The starting design is a 70-residue minibinder with two helices, modelled against a lipoyl-binding domain-containing protein from a Rhodothermaceae bacterium.

Starting design: SPPQTPGELGRLIEAIMTAMNLKDEYQERRLEEILRGARERLAASPDDPANRHRRRFLQRAIAEIEAELA

Target: MTKNFLIEVGDERIPVAQSQNKLFINGREADVSLVELGPKLYSLLLGNSSHVIHIADQTDTCITLTVDGQPFVANFVSERSKLIERYGQQKTVQKTTTELRAPMLGLVTQVLVNPGDRVVPGQGLVVLEAMKMENELRSPTEGRISQVYVHEGESVTVNAILVEFEI

Folding the sequences together gives this model.
């Protein structure tokens, strides 16, 4: 099975492929060995030379690291990063959440927000068509959109949960 | 400090690519957390019209993440 990645560092965009036991960087097979020296600390063995790698931070989309004391930020684009972005917007279960619900049966004609967006009171979130009229549903509070459960073109019933927020 | 002779950039790229295995393990744990949360939220969501879209979203999340982790 071949896994394909795109790594972004500064202005460089580096395609990487992994197939079975082989790693290809810019189309070239690479043989590397990584030895853990301690928490977040590694030695990269490359031929007769070694490099010290320290992982300073990891987020859903990037790694902040040093290589021989030089700092770098590498953005990571893969199938896994796409799934995390799509489904991983719930930051913590300890935050208070609330829901936007459909006040009536209708057709979703527009979705005006994305997961991760900050919203203010009165900001439009979803447009429903009901009884040949468009009804813009607005945020009742300030908050962050944790998830959107509907798409343009979907029919919804009264009380259907459309959007979830974290306050 | 200007860093980049061609040799230095190549070695940097190789070092960063090695760190990719570490990122893959991080993302696996992240997806396992998301999967567990999705399963819990689905179990807590009644099978009724108000929850239809949330349930479908959670079911899709579970299926796509399970396929990636398989």
């Amino acid at each position: 099975m071949t896994k394909n990645f795109l790594i972004e560092v500064g202005d460089e965009r580096i395609p990487v492929a992994q197939s079975q036991n082989k790693l290809f960087i810019n189309g070239r097979e690479a043989d590397v060995s990584l030895v853990e020296l301690g928490p977040k600390l590694y030695s990269l063995l490359l031929g007769n030379s070694s490099h010290v790698i320290h992982i300073a931070d990891q987020t859903d989309t990037c790694i902040t690291l040093t290589v021989d004391g030089q700092p770098f930020v590498a953005n990571f684009v893969s199938e896994r990063s796409k799934l995390i972005e799509r489904y991983g917007q719930q930051k913590t279960v300890q935050k208070t959440t609330t829901e936007l619900r459909a006040p009536m049966l209708g057709l979703v004609t527009q979705v005006l927000v994305n997961p991760g967006d900050r919203v203010v009171p009165g900001q439009g979130l979803v447009v429903l068509e009901a009884m040949k009229m468009e009804n813009e549903l607005r945020s009742p509070t300030e908050g962050r959109i944790s998830q959107v459960y509907v798409h343009e073109g979907e029919s919804v019933t009264v009380n259907a949960i459309l959007v979830e927020f974290e306050i | 400090s200007p860093p980049q002779t061609p040799g230095e950039l190549g070695r940097l790229i190789e070092a960063i690519m090695t760190a990719m295995n570490l990122k893959d393990e991080y993302q696996e744990r992240r997806l396992e957390e998301i999967l567990r949360g999705a399963r819990e939220r689905l179990a807590a969501s009644p099978d009724d019209p108000a929850n239809r879209h949330r349930r479908r979203f959670l079911q899709r999340a579970i299926a796509e993440i399970e396929a990636e982790l398989a």

Helix 1 runs from the target's hydrophobic strands to the target helix bearing R80, I84 and Y87. Helix 2 meets target Y87, Y149 and nearby charged residues. All structures and binding outcomes here are computed predictions, not measurements. Substitutions always refer to the binder.

## Variant 1: I13Y+D24W

Binder I13 grazes target I25, and D24 forms a salt bridge with target R80. If I13Y+D24W is introduced, the predicted verdict for binding is little change, so the start stands. W24 gives up the salt bridge but lies against target K3, F5 and R80, perhaps an even trade.

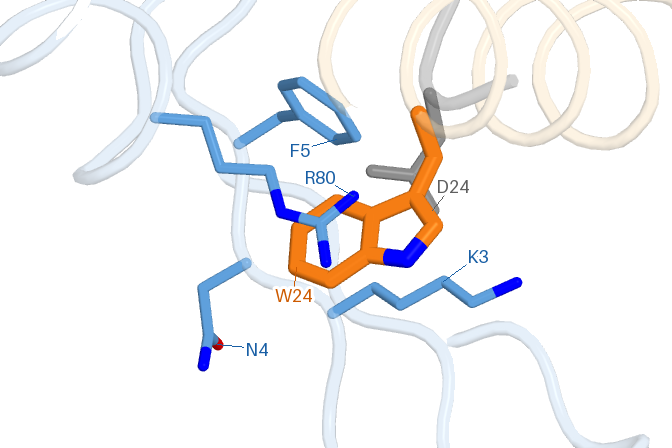
D24W, with the old side chain gray, the new one orange, and target K3, F5 and R80 blue. In every panel, a dashed line is a polar contact in that particular model; the text follows the consensus of the predictions, so the two can differ.

## Variant 2: K23G

Binder K23 hydrogen-bonds to the target backbone at T59 and C62. The predicted effect of K23G on binding is neutral, and the start remains the reference. Glycine only brushes target F76, suggesting that the lysine's contacts are dispensable.

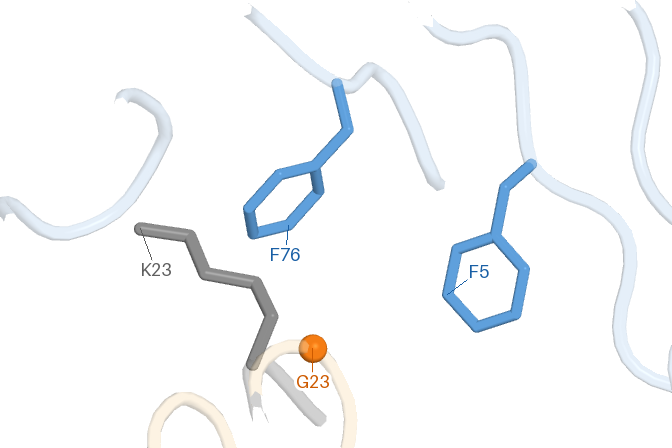
K23G near target F5 and F76, with the old binder laid onto the new pose.

## Variant 3: L12Y+E14S+K23G+H53N

Alongside K23, this variant replaces binder L12, E14 and H53, which touch target F72, L46 and Y149 respectively. The result is a tighter predicted binder than the start, and all four substitutions carry forward. Y12 meets target V9, E12 and I14; S14 meets target L44, H51 and V67; N53 hydrogen-bonds to target E154. Removing a charge from a hydrophobic surface may help, though no single substitution can take the credit.

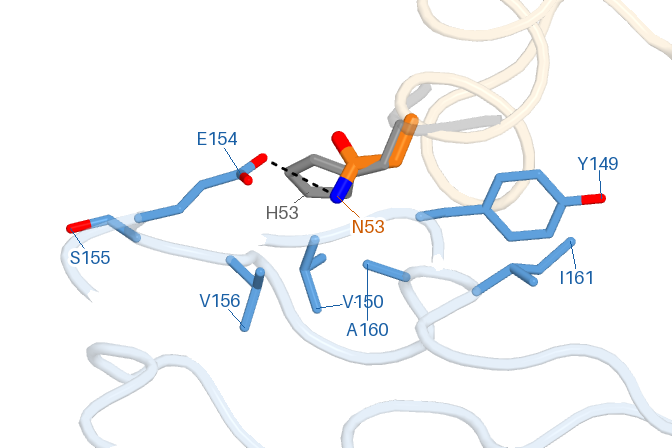
H53N beside target Y149, E154 and V156.

## Variant 4: G10L+A19Q+E28R+R54Y

Binder G10 grazes target L46, A19 rests on target I7, E28 pairs with target R80, and R54 with target E99 and E164. With these substitutions, the modelled association deteriorates sharply. The binder sits differently, with R28 close to target R80 and Y54 over at target R118 and E142. Charge repulsion and lost salt bridges are plausible causes.

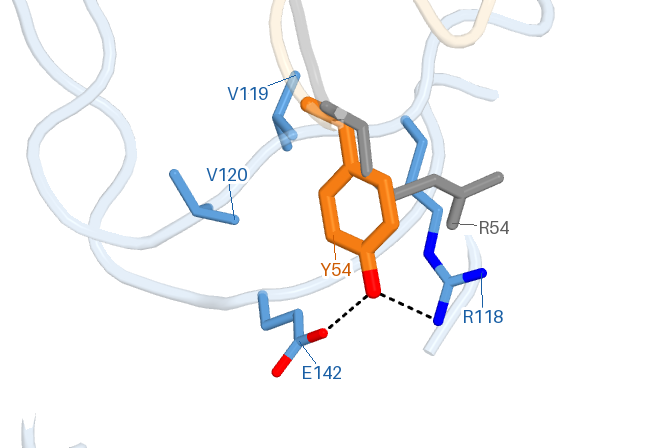
R54Y near target R118, V120 and E142, with the old binder laid onto the new pose.

## Variant 5: Y26D+Q27K+R30N+N51L

Binder Y26, Q27 and R30 all contact target D60, while N51 skims target I161. Predicted affinity is greatly diminished versus the best design so far. No reliable placement emerges, so the new contacts are unknown. Removing the R30 salt bridge while adding an acid near target D60 may be responsible.

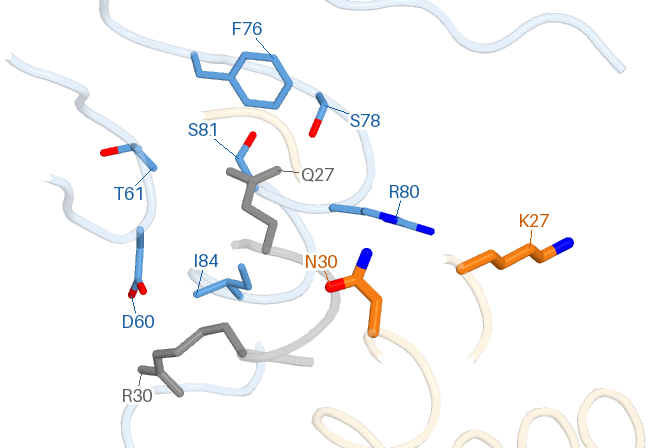
Q27K+R30N near target D60, F76 and I84, with the variant laid onto the earlier pose.

## Variant 6: Q27Y

Binder Q27 hydrogen-bonds to target S78 and the D60 backbone. If Q27Y is introduced, binding is expected to stay about level, and it is not kept. The binder shifts, and Y27 bonds to target Q58 and the T59 backbone, possibly compensating for the lost bonds.

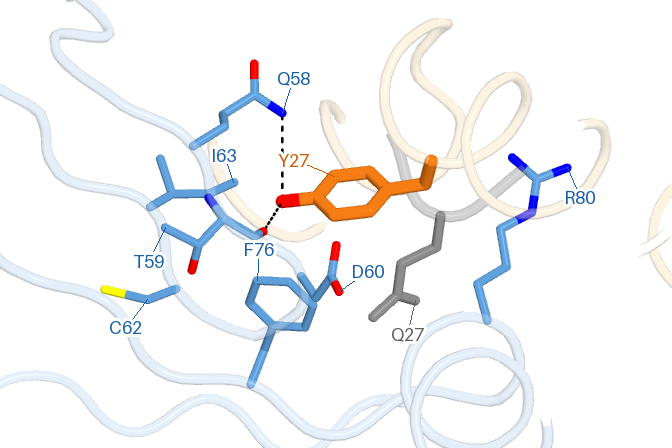
Q27Y among target Q58, T59, D60 and F76.

## Variant 7: Q27H+E28I+R41L+N53R

Binder Q27 and N53 hydrogen-bond to target S78 and E154, while binder E28 and R41 pair with target R80 and E164. The computed effect on binding is negative. H27 keeps most of the glutamine's contacts, but I28 cannot form a salt bridge, and neither L41 nor R53 finds a lasting partner. The lost polar links probably contribute.

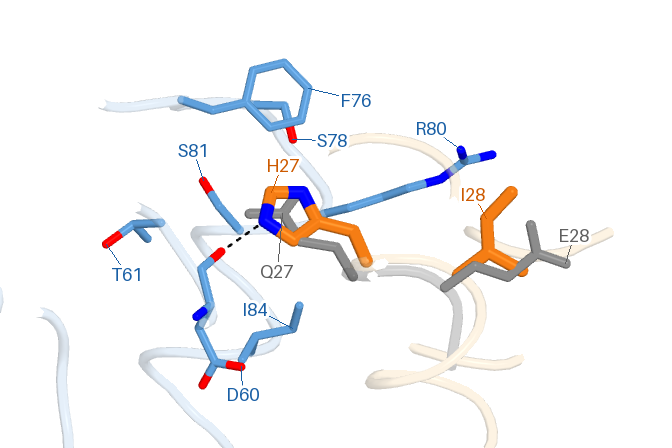
Q27H+E28I near target D60, F76, R80 and I84.

## Variant 8: L22S

Binder L22 lies against target L34, Y42 and I55, and its backbone bonds to target Q58. L22S gives a tighter predicted binder than the best design so far and is kept. Serine adds a side-chain hydrogen bond to target Q58, while binder T18 reaches target I55. The extra bond and the repacking of helix 1 may both help.

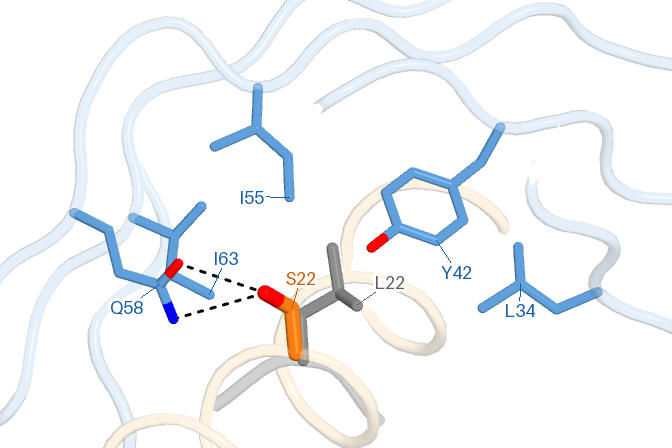
L22S beside target L34, Y42, I55 and Q58.

## Variant 9: S14V+M20L+L31V+F57T

Binder S14 touches target V67, M20 target F5, L31 target L83, and F57 target Y87 and Y149. With these substitutions, the predicted association weakens greatly. The binder shifts, V14 moves to target V9, L65 and F72, both L20 and V31 lose partners, and T57 disengages. Losing the aromatic packing is one likely cost.

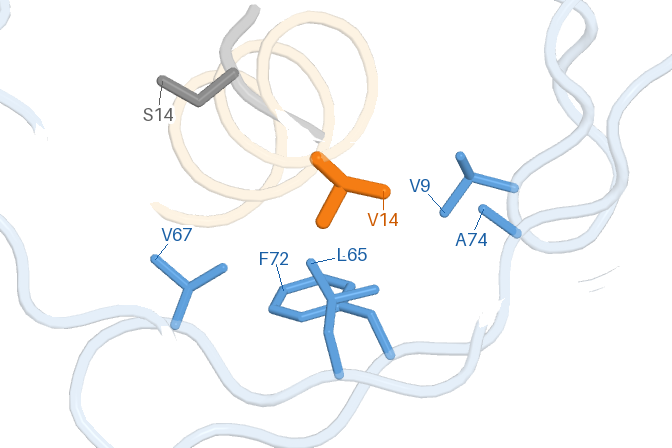
S14V near target V9, L65 and F72, with the old binder laid onto the new pose.

## Variant 10: A50M

Binder A50 touches target N159 and shares a backbone hydrogen bond with target I161. Predicted affinity is about retained, and A50M is not adopted. M50 bonds to target R101 instead, again through its backbone, so the side chain may matter little.

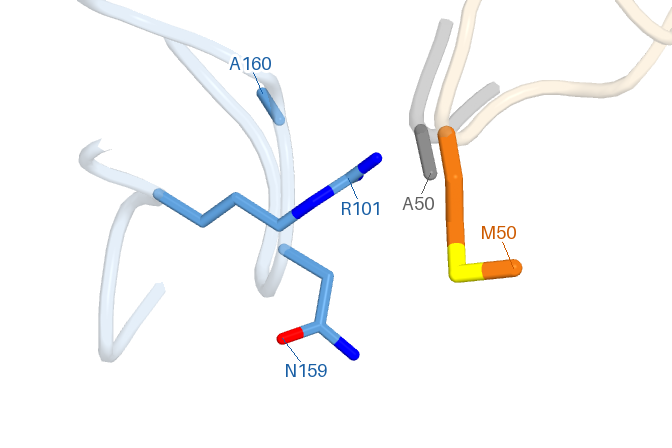
A50M near target R101, N159 and A160.

## Variant 11: R11I+I13F+E64T+L69M

Binder R11 bonds to target Q70, and E64 to target R86 and Y87; I13 touches target L46, and L69 grazes target R80. If these substitutions are introduced, the predicted verdict is impairment. F13 adds contact with target I25 and M69 stays peripheral, but I11 and T64 lose the polar bonds, which may outweigh the added packing.

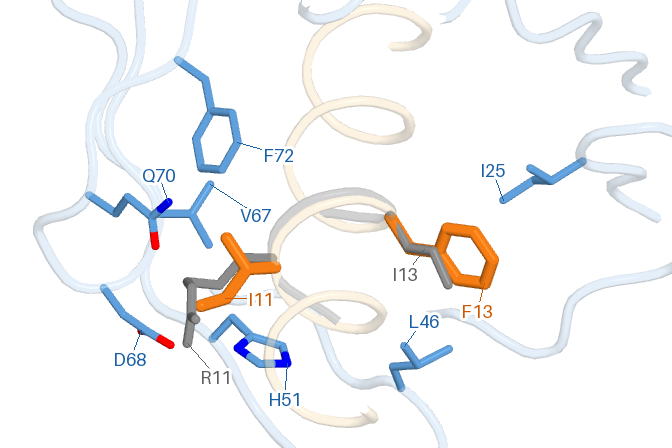
R11I+I13F near target I25, L46, Q70 and F72.

## Variant 12: M20A+N21L

Binder M20 rests on target F5, V16 and L23, and N21 on target L34. The predicted effect on binding is positive, and both substitutions carry forward. A20 still touches target F5 and V16, while L21 covers target L23 and L34. Leucine plausibly suits this nonpolar patch better than an amide, though neither change is tested alone.

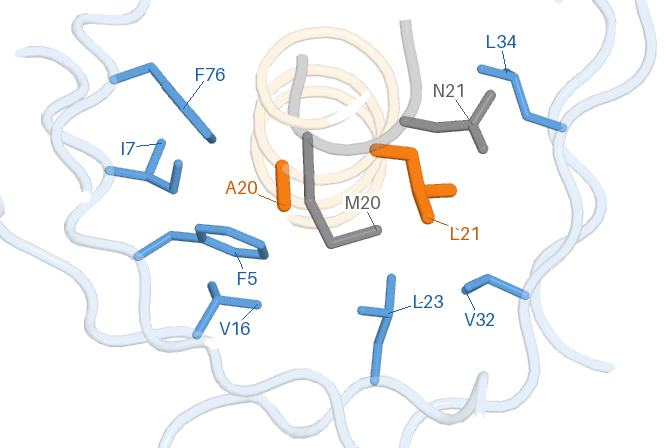
M20A+N21L against target F5, V16, L23 and L34.

## Variant 13: I16R+M17F

Binder I16 sits on target I7 and I14, and M17 on target L23, I25, A30 and V32. I16R+M17F yields a much looser predicted binder than the best design so far. The pose shifts, taking R16 to target I25 and F17 toward target Y42 and I55. This hydrophobic surface may accommodate the charge, the rigid ring or both poorly.

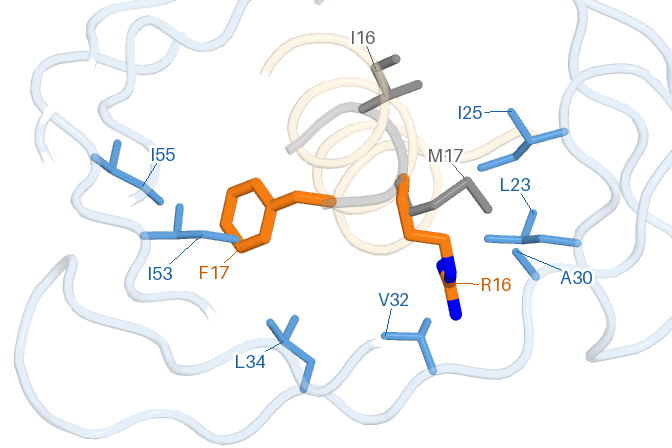
I16R+M17F near target I25, A30, L34 and I55.

## Variant 14: D48T

Binder D48 lies in the loop, without a lasting target contact. With D48T, the modelled association seems to hold, and the best design so far stands. T48 is equally unengaged, which probably explains the result.

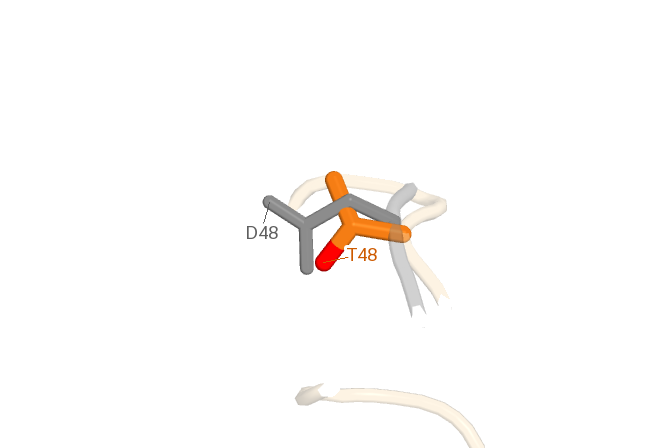
D48T, with no target residue close enough to draw.

## Variant 15: A20Y

Binder A20 touches target F5 and V16. Predicted affinity is roughly unchanged with A20Y, which is not kept. The binder shifts and Y20 settles on target L23, V32 and L34, suggesting that this broad surface allows alternative packing.

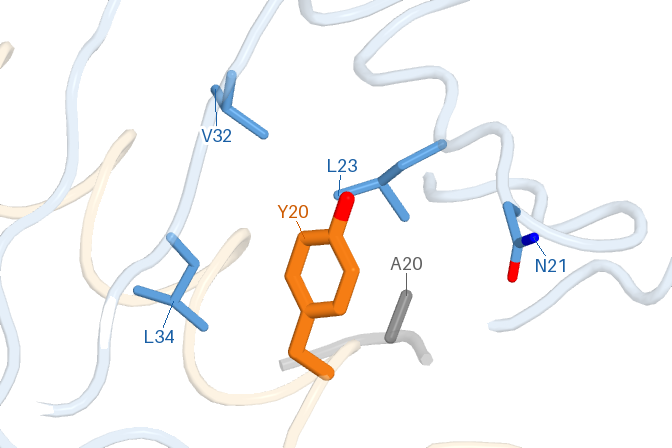
A20Y near target L23, V32 and L34, with the old binder laid onto the new pose.

## Variant 16: G23N

Binder G23 only skims target Q58, I63 and F76. If G23N is introduced, the predicted verdict is severe impairment. N23 rests on target F76, while binder S22 loses its side-chain bond to target Q58 and binder I16 leaves target I7. Size alone seems an unlikely cause, since lysine matches glycine in the starting design; the repacked helix may be less tolerant.

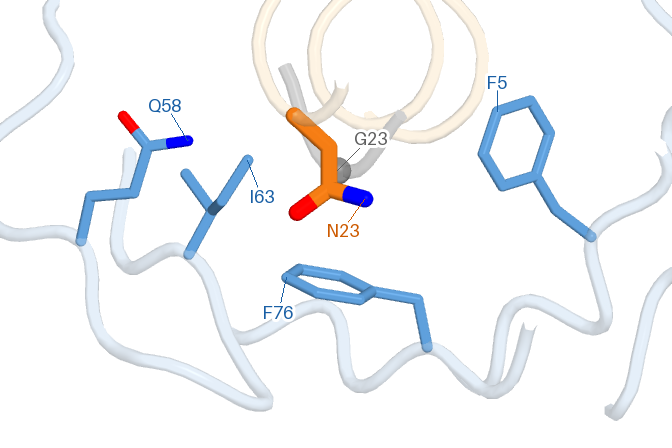
G23N near target F5, Q58, I63 and F76.

## The best design and what the target wants

Variant 12 ranks highest, with far better predicted binding than the start. It carries L12Y+E14S+M20A+N21L+L22S+K23G+H53N.

Final design: SPPQTPGELGRYISAIMTAALSGDEYQERRLEEILRGARERLAASPDDPANRNRRRFLQRAIAEIEAELA

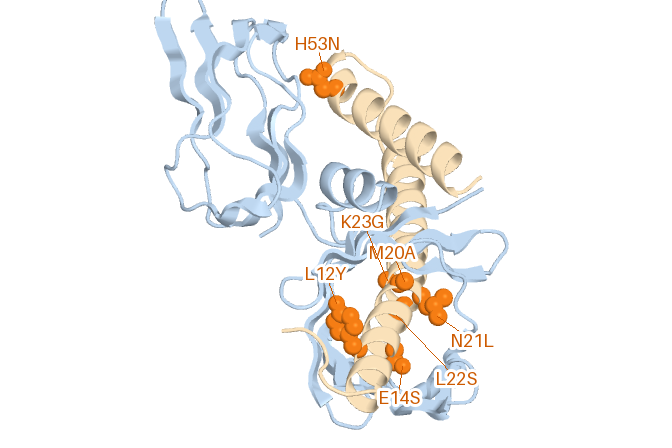
The final complex, with the target pale blue, the binder pale orange and the substituted side chains as orange spheres.

Against the target's hydrophobic strands, the predictions favor nonpolar side chains at binder positions 16, 17 and 21, followed by a small hydrogen-bonding serine at 22 and glycine at 23. Binder Y12, S14 and N53 are favored as part of a group.

Elsewhere they favor matched charges: binder E28 with target R80, R30 with target D60, R41 and R54 with target E164, and E64 with target R86. An aromatic at binder position 57 suits target Y87 and Y149. These preferences come from combined substitutions; only those at 22 and 23 are isolated.

Binder positions 20, 27, 48 and 50 tolerate the single changes tried, without predicted gain. The predictions argue against asparagine at 23 and, less directly, against charge at 16, like charges facing target R80 or D60, and trading salt bridges for hydrophobic side chains.